Binder Design at the DNA-Binding Domain of an Actinomycete Regulator: Worked Problems

The target is a winged helix-turn-helix transcriptional regulator from Actinomycetes, a class of protein that typically binds DNA. The binder is a nanobody.

Target sequence: MSAPSTRPPSATGAPDATGPGCGPEPGGSDSLSEAFWSVARTLRRSTQLALAPWEVSPSQVRALSVLTRHGDQRLGALADHLHIAPRSATEVVDGLQERGLVDRRADPDDRRATVVTLTAAGHDAVAAIGAARSAEADRFFAVLDERDRHELARLLRLLQPARTDR

Starting binder sequence: QVQLVESGGGLVQPGGSLRLSCAASGFTISDQGMSWVRQAPGEGFEWVSSINKKGSTLDGDSAKGRFTTSRDDAKNTLYLQMSNLQPEDTGVYYCATLNPEDEFGLWFSWGQGTQVTVSS

Computed backbone of the complex, before any changes:
Amino acid sequence: MSAPSTRPPSATGAPDATGPGCGPEPGGSDSLSEAFWSVARTLRRSTQLALAPWEVSPSQVRALSVLTRHGDQRLGALADHLHIAPRSATEVVDGLQERGLVDRRADPDDRRATVVTLTAAGHDAVAAIGAARSAEADRFFAVLDERDRHELARLLRLLQPARTDR
Amino acid sequence: QVQLVESGGGLVQPGGSLRLSCAASGFTISDQGMSWVRQAPGEGFEWVSSINKKGSTLDGDSAKGRFTTSRDDAKNTLYLQMSNLQPEDTGVYYCATLNPEDEFGLWFSWGQGTQVTVSS
Repeated sequence: MSAPSTRPPSATGAPDATGPGCGPEPGGSDSLSEAFWSVARTLRRSTQLALAPWEVSPSQVRALSVLTRHGDQRLGALADHLHIAPRSATEVVDGLQERGLVDRRADPDDRRATVVTLTAAGHDAVAAIGAARSAEADRFFAVLDERDRHELARLLRLLQPARTDR
Repeated sequence: QVQLVESGGGLVQPGGSLRLSCAASGFTISDQGMSWVRQAPGEGFEWVSSINKKGSTLDGDSAKGRFTTSRDDAKNTLYLQMSNLQPEDTGVYYCATLNPEDEFGLWFSWGQGTQVTVSS
């Protein structure tokens, strides 16, 4: 799960009542935390607007990512990658196929299995979506000069978990 | 940080050849798939070819029989050997991969592109 899919704390961000074993802690209300979430929300929104012309759902984008990253996939393997039920994967693939972005074919080794592939249009769409995201990120951060961008990146990396291979 | 830098473009006459390079840093290119894509003037993006983690390639229709994708793991560099170039191959050529830091969706890290112009 990326930072863009995190929601602000709910209305229950108020501290719990004081009691044994309970420590009061403000729920993400300092000005730095609020600034961070405000910027993240703005970037997410601007990215969503930049991708709107492709009219793809979040689950469709995830499926395209799996196919790009891993190549052709049996439908069951795609469902496993996405951590969703096979029926849900079928619905995602149905939508992508209706758009001409993927094809299905029977697995020659198992006639009950379906293999999902990106079409040429699917590969083109993935390239265009990637380019639009990159262009929007460049535009979004362009208010910072190169020195400030490097410093921001450095600071953000310091806040990341110990694992850097994600 | 992930960076991809394309080079090797230029002006060639029809029938000519070019070899494009994409130097990668911040990740190991054999750990994930890599793609070449291009954009002709006034056109959308067109996928050219991909190479998977195991080194197997998949070519788009425009590349079959004329372009060869390869990589040099020791130099962390992706290549596109183009032959029998035609004016329709004119465009900016990019290398791309999924951003290893994006666990939530489709990200591509892109290079700046290298211009290929095929003209007599």

Binder residues are numbered sequentially along the chain, not by an antibody scheme. Both the complexes and the binding outcomes described here are computer predictions, not laboratory measurements.

The site combines two helical stretches of the target, around Val61 to His70 and Ala120 to Ser134, with nearby loop residues such as Gly71 and Asp72. It is greasy in places (Val61, Val126, Ala127, Ile129) and positively charged in others (Arg62, Arg69, Arg133). In the starting model, the binder's framework residues Val37, Phe45, Trp47 and Trp110 lie against the second stretch, while its third loop (CDR3) reaches both. Within that loop, Leu106 sits among Val61, Ser65, Val126 and Ile129, and Asp102 forms a salt bridge with Arg133.

1. The first candidate carries Leu106 to Asn, in CDR3. The leucine packs against the target's Val61, Ser65, Val126 and Ile129. In terms of predicted binding, is this an improvement or a regression over the parent sequence?
Result: A regression, and a large one; the parent sequence stays. The model no longer places Asn106 reliably against the target. A likely reason is that a polar side chain suits these mostly nonpolar neighbors poorly.

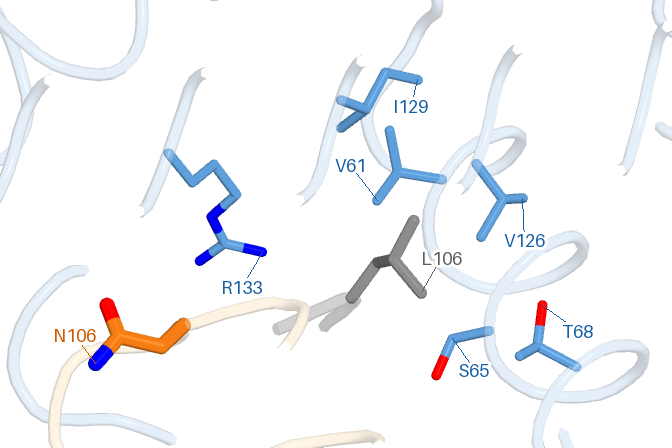
Leu106 to Asn, laid onto the earlier design's pose, with the old side chain gray, the new one orange and target residues including Val61, Val126 and Ile129 blue. Dashes in these pictures mark polar contacts in a single prediction; the text goes by what most predictions agree on, which may be fewer bonds.

2. The next candidate pairs Leu58 to Val, in CDR2, with Leu106 to Ile. Leu58 only grazes the target's His123; Leu106 has the contacts just described. Would the pair be expected to raise or lower binding?
Result: Lower it, by a large predicted margin; the parent sequence stays. Neither new residue is positioned with confidence. The contacts do not explain why, since both changes swap one greasy side chain for another, and the pair cannot show which one matters.

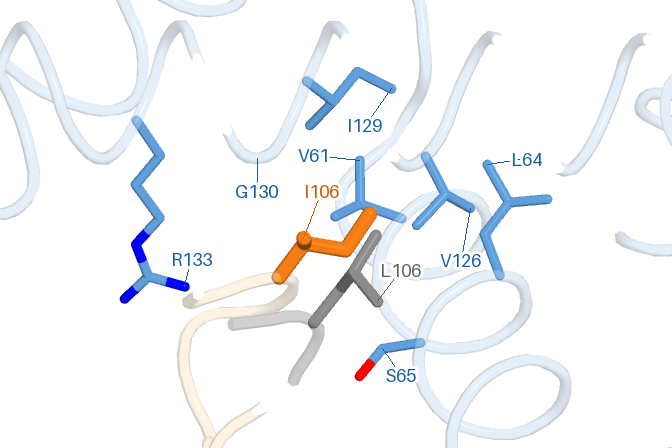
Leu106 to Ile, with target residues including Val61, Ser65, Val126 and Ile129.

3. This candidate changes Asn52 to Tyr, in CDR2. The asparagine makes no lasting contact with the target. Is the variant worse at binding than the parent sequence?
Result: No, it is predicted to be far better, and it becomes the new parent sequence. Tyr52 now packs against the target's Gly71. The probable gain is a broad aromatic surface where the shorter polar side chain reached nothing.

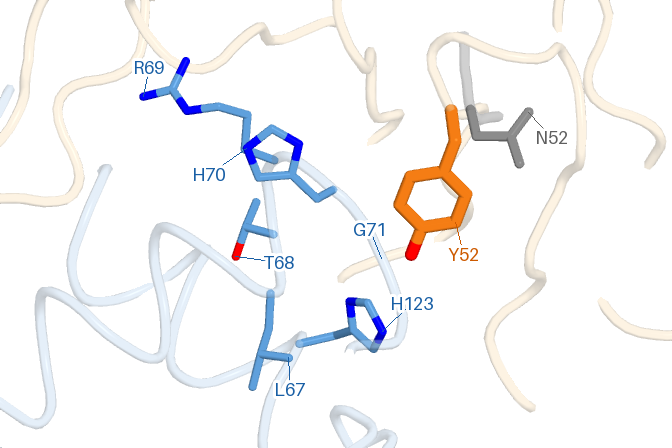
Asn52 to Tyr, with target residues including Arg69, His70 and Gly71.

4. Two changes come together: Gly33 to Ala, in CDR1, and Leu58 to Ser, in CDR2. Gly33 has no steady contact, and Leu58 merely brushes His123. Do they make this a weaker binder of the target?
Result: Not weaker; the prediction is better binding, and the candidate becomes the parent sequence. Ala33 packs on the target's Arg69, while Ser58 still only brushes His123. Gly105 gains a backbone hydrogen bond to Arg69, but the Asp102 salt bridge with Arg133 disappears. The small methyl group of alanine may help, though the pair leaves the credit unassigned.

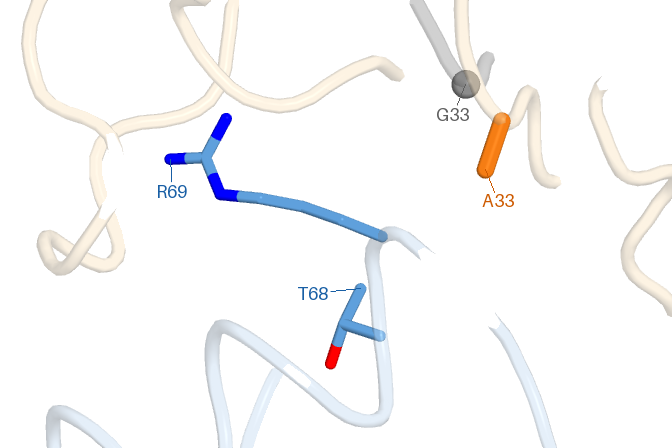
Gly33 to Ala, with the target's Thr68 and Arg69.

5. Here Glu101 to Gly and Phe104 to Asp are made together in CDR3. Glu101 has no steady contact, whereas Phe104 packs on the target's Arg62, Val66, His81 and Leu82. Improvement or regression?
Result: Neither; predicted binding is about level, and the parent sequence stays. Asp104 keeps only Arg62, adding a salt bridge to it, and Gly101 lightly touches Arg69. Backbone hydrogen bonds from Glu103 and Gly105 to Arg69 are lost. The new charge pairing may offset the lost aromatic packing.

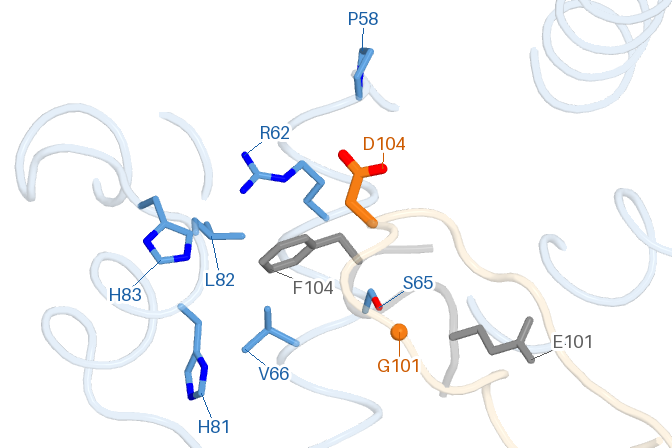
Phe104 to Asp and Glu101 to Gly, with target residues including Arg62, Val66, His81 and Leu82.

6. Leu106 to Ile now appears alone. In the current parent sequence, Leu106 packs on the target's Val61, Ser65 and Ile129. Would the change be expected to raise or lower binding?
Result: Neither; predicted binding is about the same, and the parent sequence stays. Ile106 keeps those contacts and adds Val126, as might be expected of a side chain similar in size and greasiness. Because the parent sequence has changed since problem 2, this does not prove that Leu58 to Val caused the earlier loss.

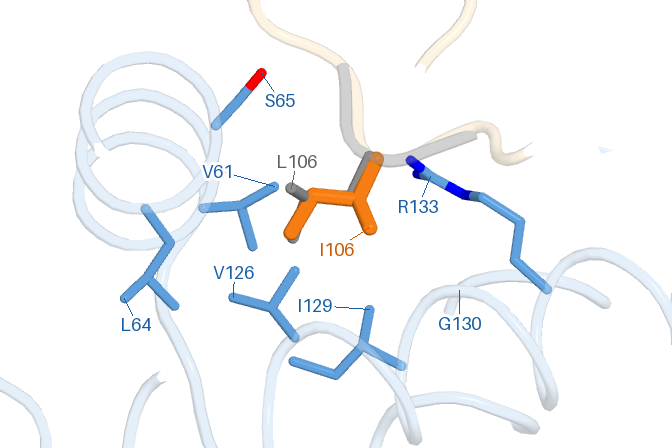
Leu106 to Ile, with target residues including Val61, Ser65, Val126 and Ile129.

7. The candidate combines Ile29 to Phe, in CDR1, with Glu103 to Pro, in CDR3. Ile29 makes no steady contact; Glu103 uses its backbone to hydrogen-bond the target's Ser65 and Arg69. Is it worse than the parent sequence?
Result: No, the two are predicted to be comparable, and the parent sequence stays. Phe29 also finds no steady contact, and Pro103 retains both backbone bonds. Unchanged contacts fit an unchanged outcome.

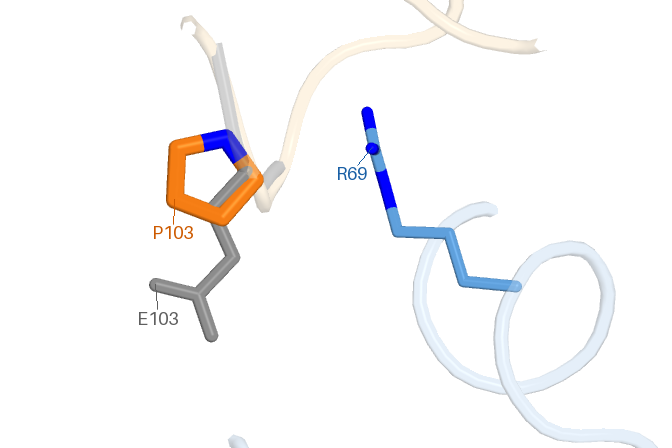
Glu103 to Pro, with the target's Arg69.

8. Glu103 to Pro returns, now with Phe108 to Leu. Glu103 makes the same backbone bonds, and Phe108 packs on the target's Val126 and Gly130. Does this pair make a weaker binder?
Result: Not weaker, just about equivalent by prediction; the parent sequence stays. Pro103 keeps its bonds, and Leu108 packs on Ala127 and Gly130. Asp102 regains its salt bridge with Arg133, while Gly105 loses its bond to Arg69. A greasy side chain at 108 may be enough without an aromatic ring.

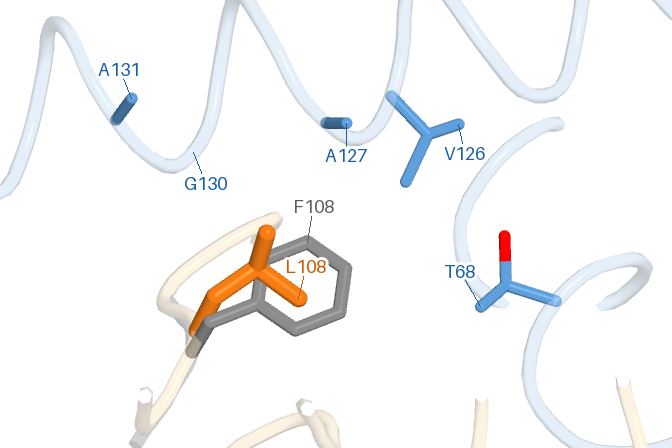
Phe108 to Leu, with target residues including Val126, Ala127 and Gly130.

9. Leu106 to Trp puts a much larger side chain where leucine packs on Val61, Ser65 and Ile129. Is this an improvement or a regression?
Result: A regression in predicted binding; the parent sequence stays. Trp106 actually touches more of the target, adding Leu64, Val126 and Arg133, with a backbone hydrogen bond to Arg133. Yet Phe104 loses its packing on Arg62 and Leu82, and Glu103 its bond to Ser65. The extra bulk may disturb the rest of the loop.

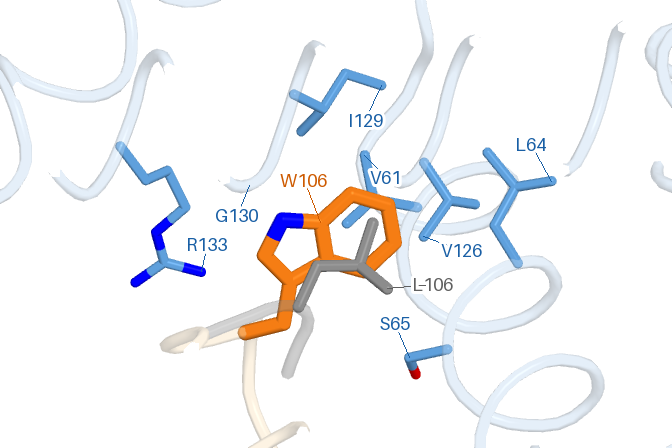
Leu106 to Trp, with target residues including Val61, Leu64, Ile129 and Arg133.

10. Two CDR2 changes are paired: Tyr52 to Phe and Ser58 to Arg. Tyr52 packs on the target's His70 and Gly71; Ser58 barely reaches His123. Would binding be expected to rise or fall?
Result: Neither; it is predicted to stay about level, and so does the parent sequence. Phe52 keeps both contacts, which suggests the ring matters more than tyrosine's hydroxyl. Arg58 gains a salt bridge with Asp72 and a hydrogen bond to the backbone of Leu118, without a visible overall benefit.

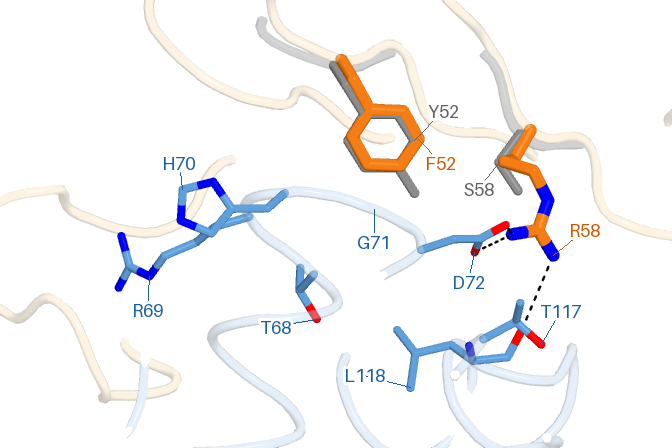
Tyr52 to Phe and Ser58 to Arg, with target residues including His70, Gly71, Asp72 and Leu118.

11. Gly105 to Pro alters a CDR3 residue whose backbone hydrogen-bonds the target's Ser65 and Arg69. Is the variant worse than the parent sequence?
Result: No, predicted binding is comparable, and the parent sequence stays. Pro105 packs on Val61 and Arg62 instead. Backbone bonds from Asp102 and Glu103 are lost too, but Asp102 gains a salt bridge with Arg69. New packing and charge pairing may compensate for the lost bonds.

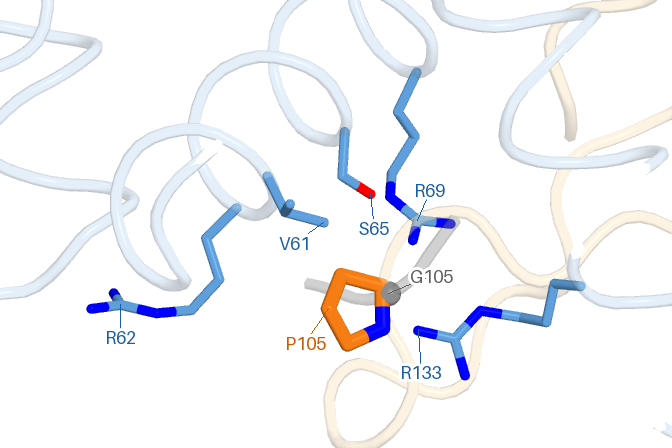
Gly105 to Pro, with target residues including Val61, Arg62, Ser65 and Arg69.

12. This candidate joins Ser56 to Lys, in CDR2, with Trp107 to Gly, in CDR3. Ser56 has no steady contact, while Trp107 packs on the target's Arg133. Is the result a weaker binder?
Result: Not weaker; it is predicted to be better, and it becomes the parent sequence. Lys56 lightly touches Asp72, and Gly107 only grazes Arg133. Asp102 regains its salt bridge with Arg133, while Gly105 loses its bond to Arg69. Removing the bulky tryptophan may leave Arg133 freer to pair with Asp102, but the two changes are not separated.

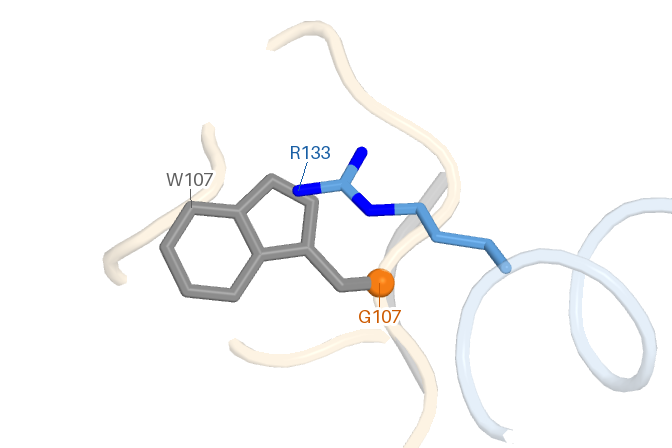
Trp107 to Gly, with the target's Arg133.

13. Phe104 to Leu and Phe108 to Tyr are tried together. Phe104 packs on Arg62, Val66, His81 and Leu82; Phe108 on Val126 and Gly130. Improvement or regression?
Result: Neither; predicted binding is about the same, and the parent sequence stays. Leu104 keeps only Arg62, Tyr108 keeps both its contacts, and Glu103 loses its backbone bonds to Ser65 and Arg69. The contacts alone do not explain why these losses cost so little.

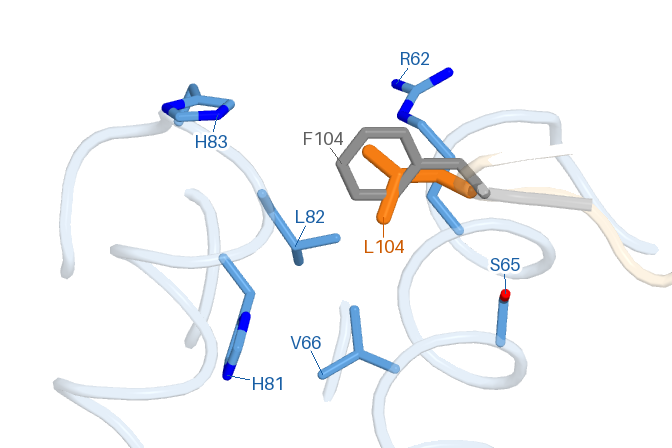
Phe104 to Leu, with target residues including Arg62, Val66, His81 and Leu82.

14. Leu106 to Pro again alters the residue packed on Val61, Ser65 and Ile129. Should binding rise or fall?
Result: Fall, according to the prediction; the parent sequence stays. Pro106 packs on Val126 and Ile129 only. Backbone bonds from Asp102 and Glu103 vanish, although Glu103 gains a salt bridge with the target's Arg44 and Phe104 shifts to Arg44 and Gln48. Proline's rigidity probably suits this part of the loop poorly.

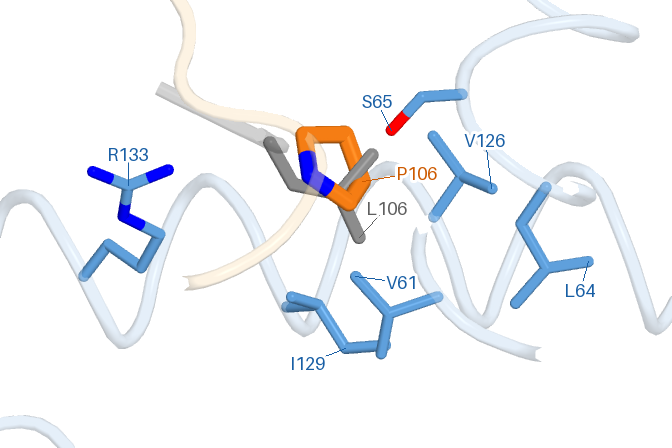
Leu106 to Pro, with target residues including Val61, Ser65, Val126 and Ile129.

15. Asn99 to Tyr changes a CDR3 residue that hydrogen-bonds the target's Arg69 through its backbone. Is the variant worse at binding?
Result: No, it is predicted to be comparable, and the parent sequence stays. Tyr99 keeps that bond, plausibly because the backbone makes it. Elsewhere, Asp102 and Glu103 lose backbone bonds, while Phe104 packs on Thr47, Gln48 and Leu51.

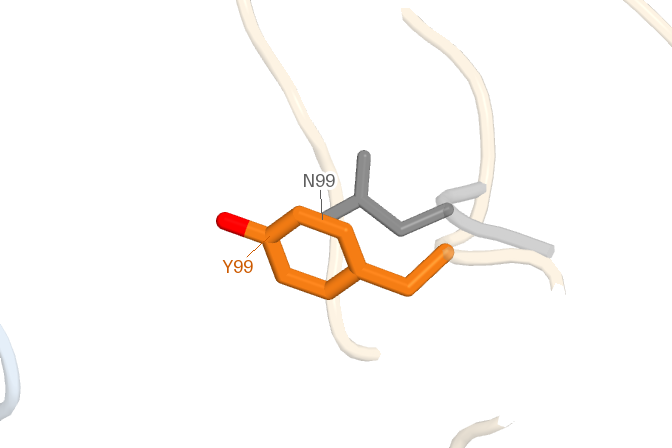
Asn99 to Tyr, with no target residue close enough to be drawn.

16. Asp102 to Ser is joined by Gly105 to Ala. Asp102 makes a backbone hydrogen bond to Arg69 and a salt bridge with Arg133; Gly105 makes a backbone bond to Ser65. Do these changes weaken the binder?
Result: Not noticeably; the prediction is rough equivalence, and the parent sequence stays. Both backbone bonds persist, but uncharged Ser102 cannot form the salt bridge. That charge pair therefore seems dispensable here, at least alongside Ala105.

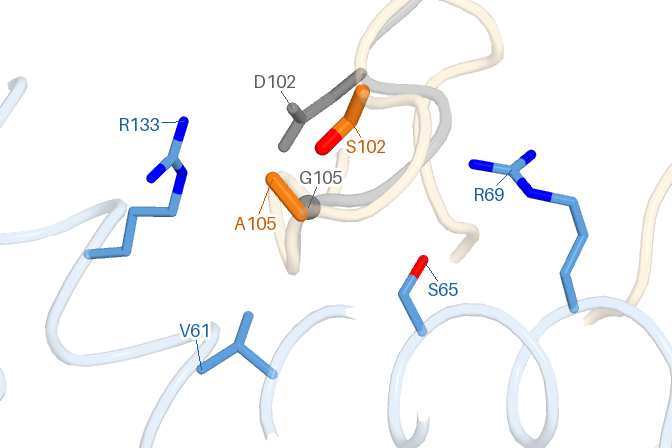
Gly105 to Ala and Asp102 to Ser, with the target's Val61, Ser65, Arg69 and Arg133.

The best design overall is the candidate from problem 12, predicted to bind far better than the starting sequence. It carries Gly33 to Ala, Asn52 to Tyr, Ser56 to Lys, Leu58 to Ser and Trp107 to Gly.

Final binder sequence: QVQLVESGGGLVQPGGSLRLSCAASGFTISDQAMSWVRQAPGEGFEWVSSIYKKGKTSDGDSAKGRFTTSRDDAKNTLYLQMSNLQPEDTGVYYCATLNPEDEFGLGFSWGQGTQVTVSS

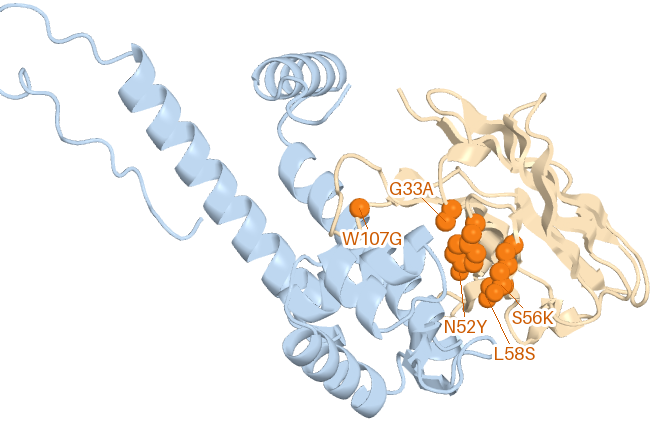
The whole final complex, with the target pale blue, the binder pale orange and the side chains that differ from the start shown as orange spheres.

What does this target want from a binder? At position 106, the predictions favor a mid-sized greasy side chain facing Val61, Ser65 and Ile129. Leucine serves well and isoleucine matches it in the later parent sequence, though isoleucine failed when paired with Val58 at the start. Polar asparagine, bulky tryptophan and rigid proline are best avoided there.

At position 52, they favor an aromatic ring against His70 and Gly71. Tyrosine gives the clearest single gain, and phenylalanine appears to serve equally well, though it was tested only alongside Arg58.

Other lessons are looser. Ala33 with Ser58, and Lys56 with Gly107, are favored as pairs, with the individual contributions unknown. Positions 104 and 108 seem tolerant, although their replacements always came with another change. Near Arg69 and Arg133, backbone hydrogen bonds and acidic side chains recur, but no single one proves essential. The framework contacts of Val37, Phe45, Trp47 and Trp110 persist in the final model; none was varied, so keeping them is cautious rather than proven. Finally, more contacts need not mean better predicted binding, as Trp106 shows.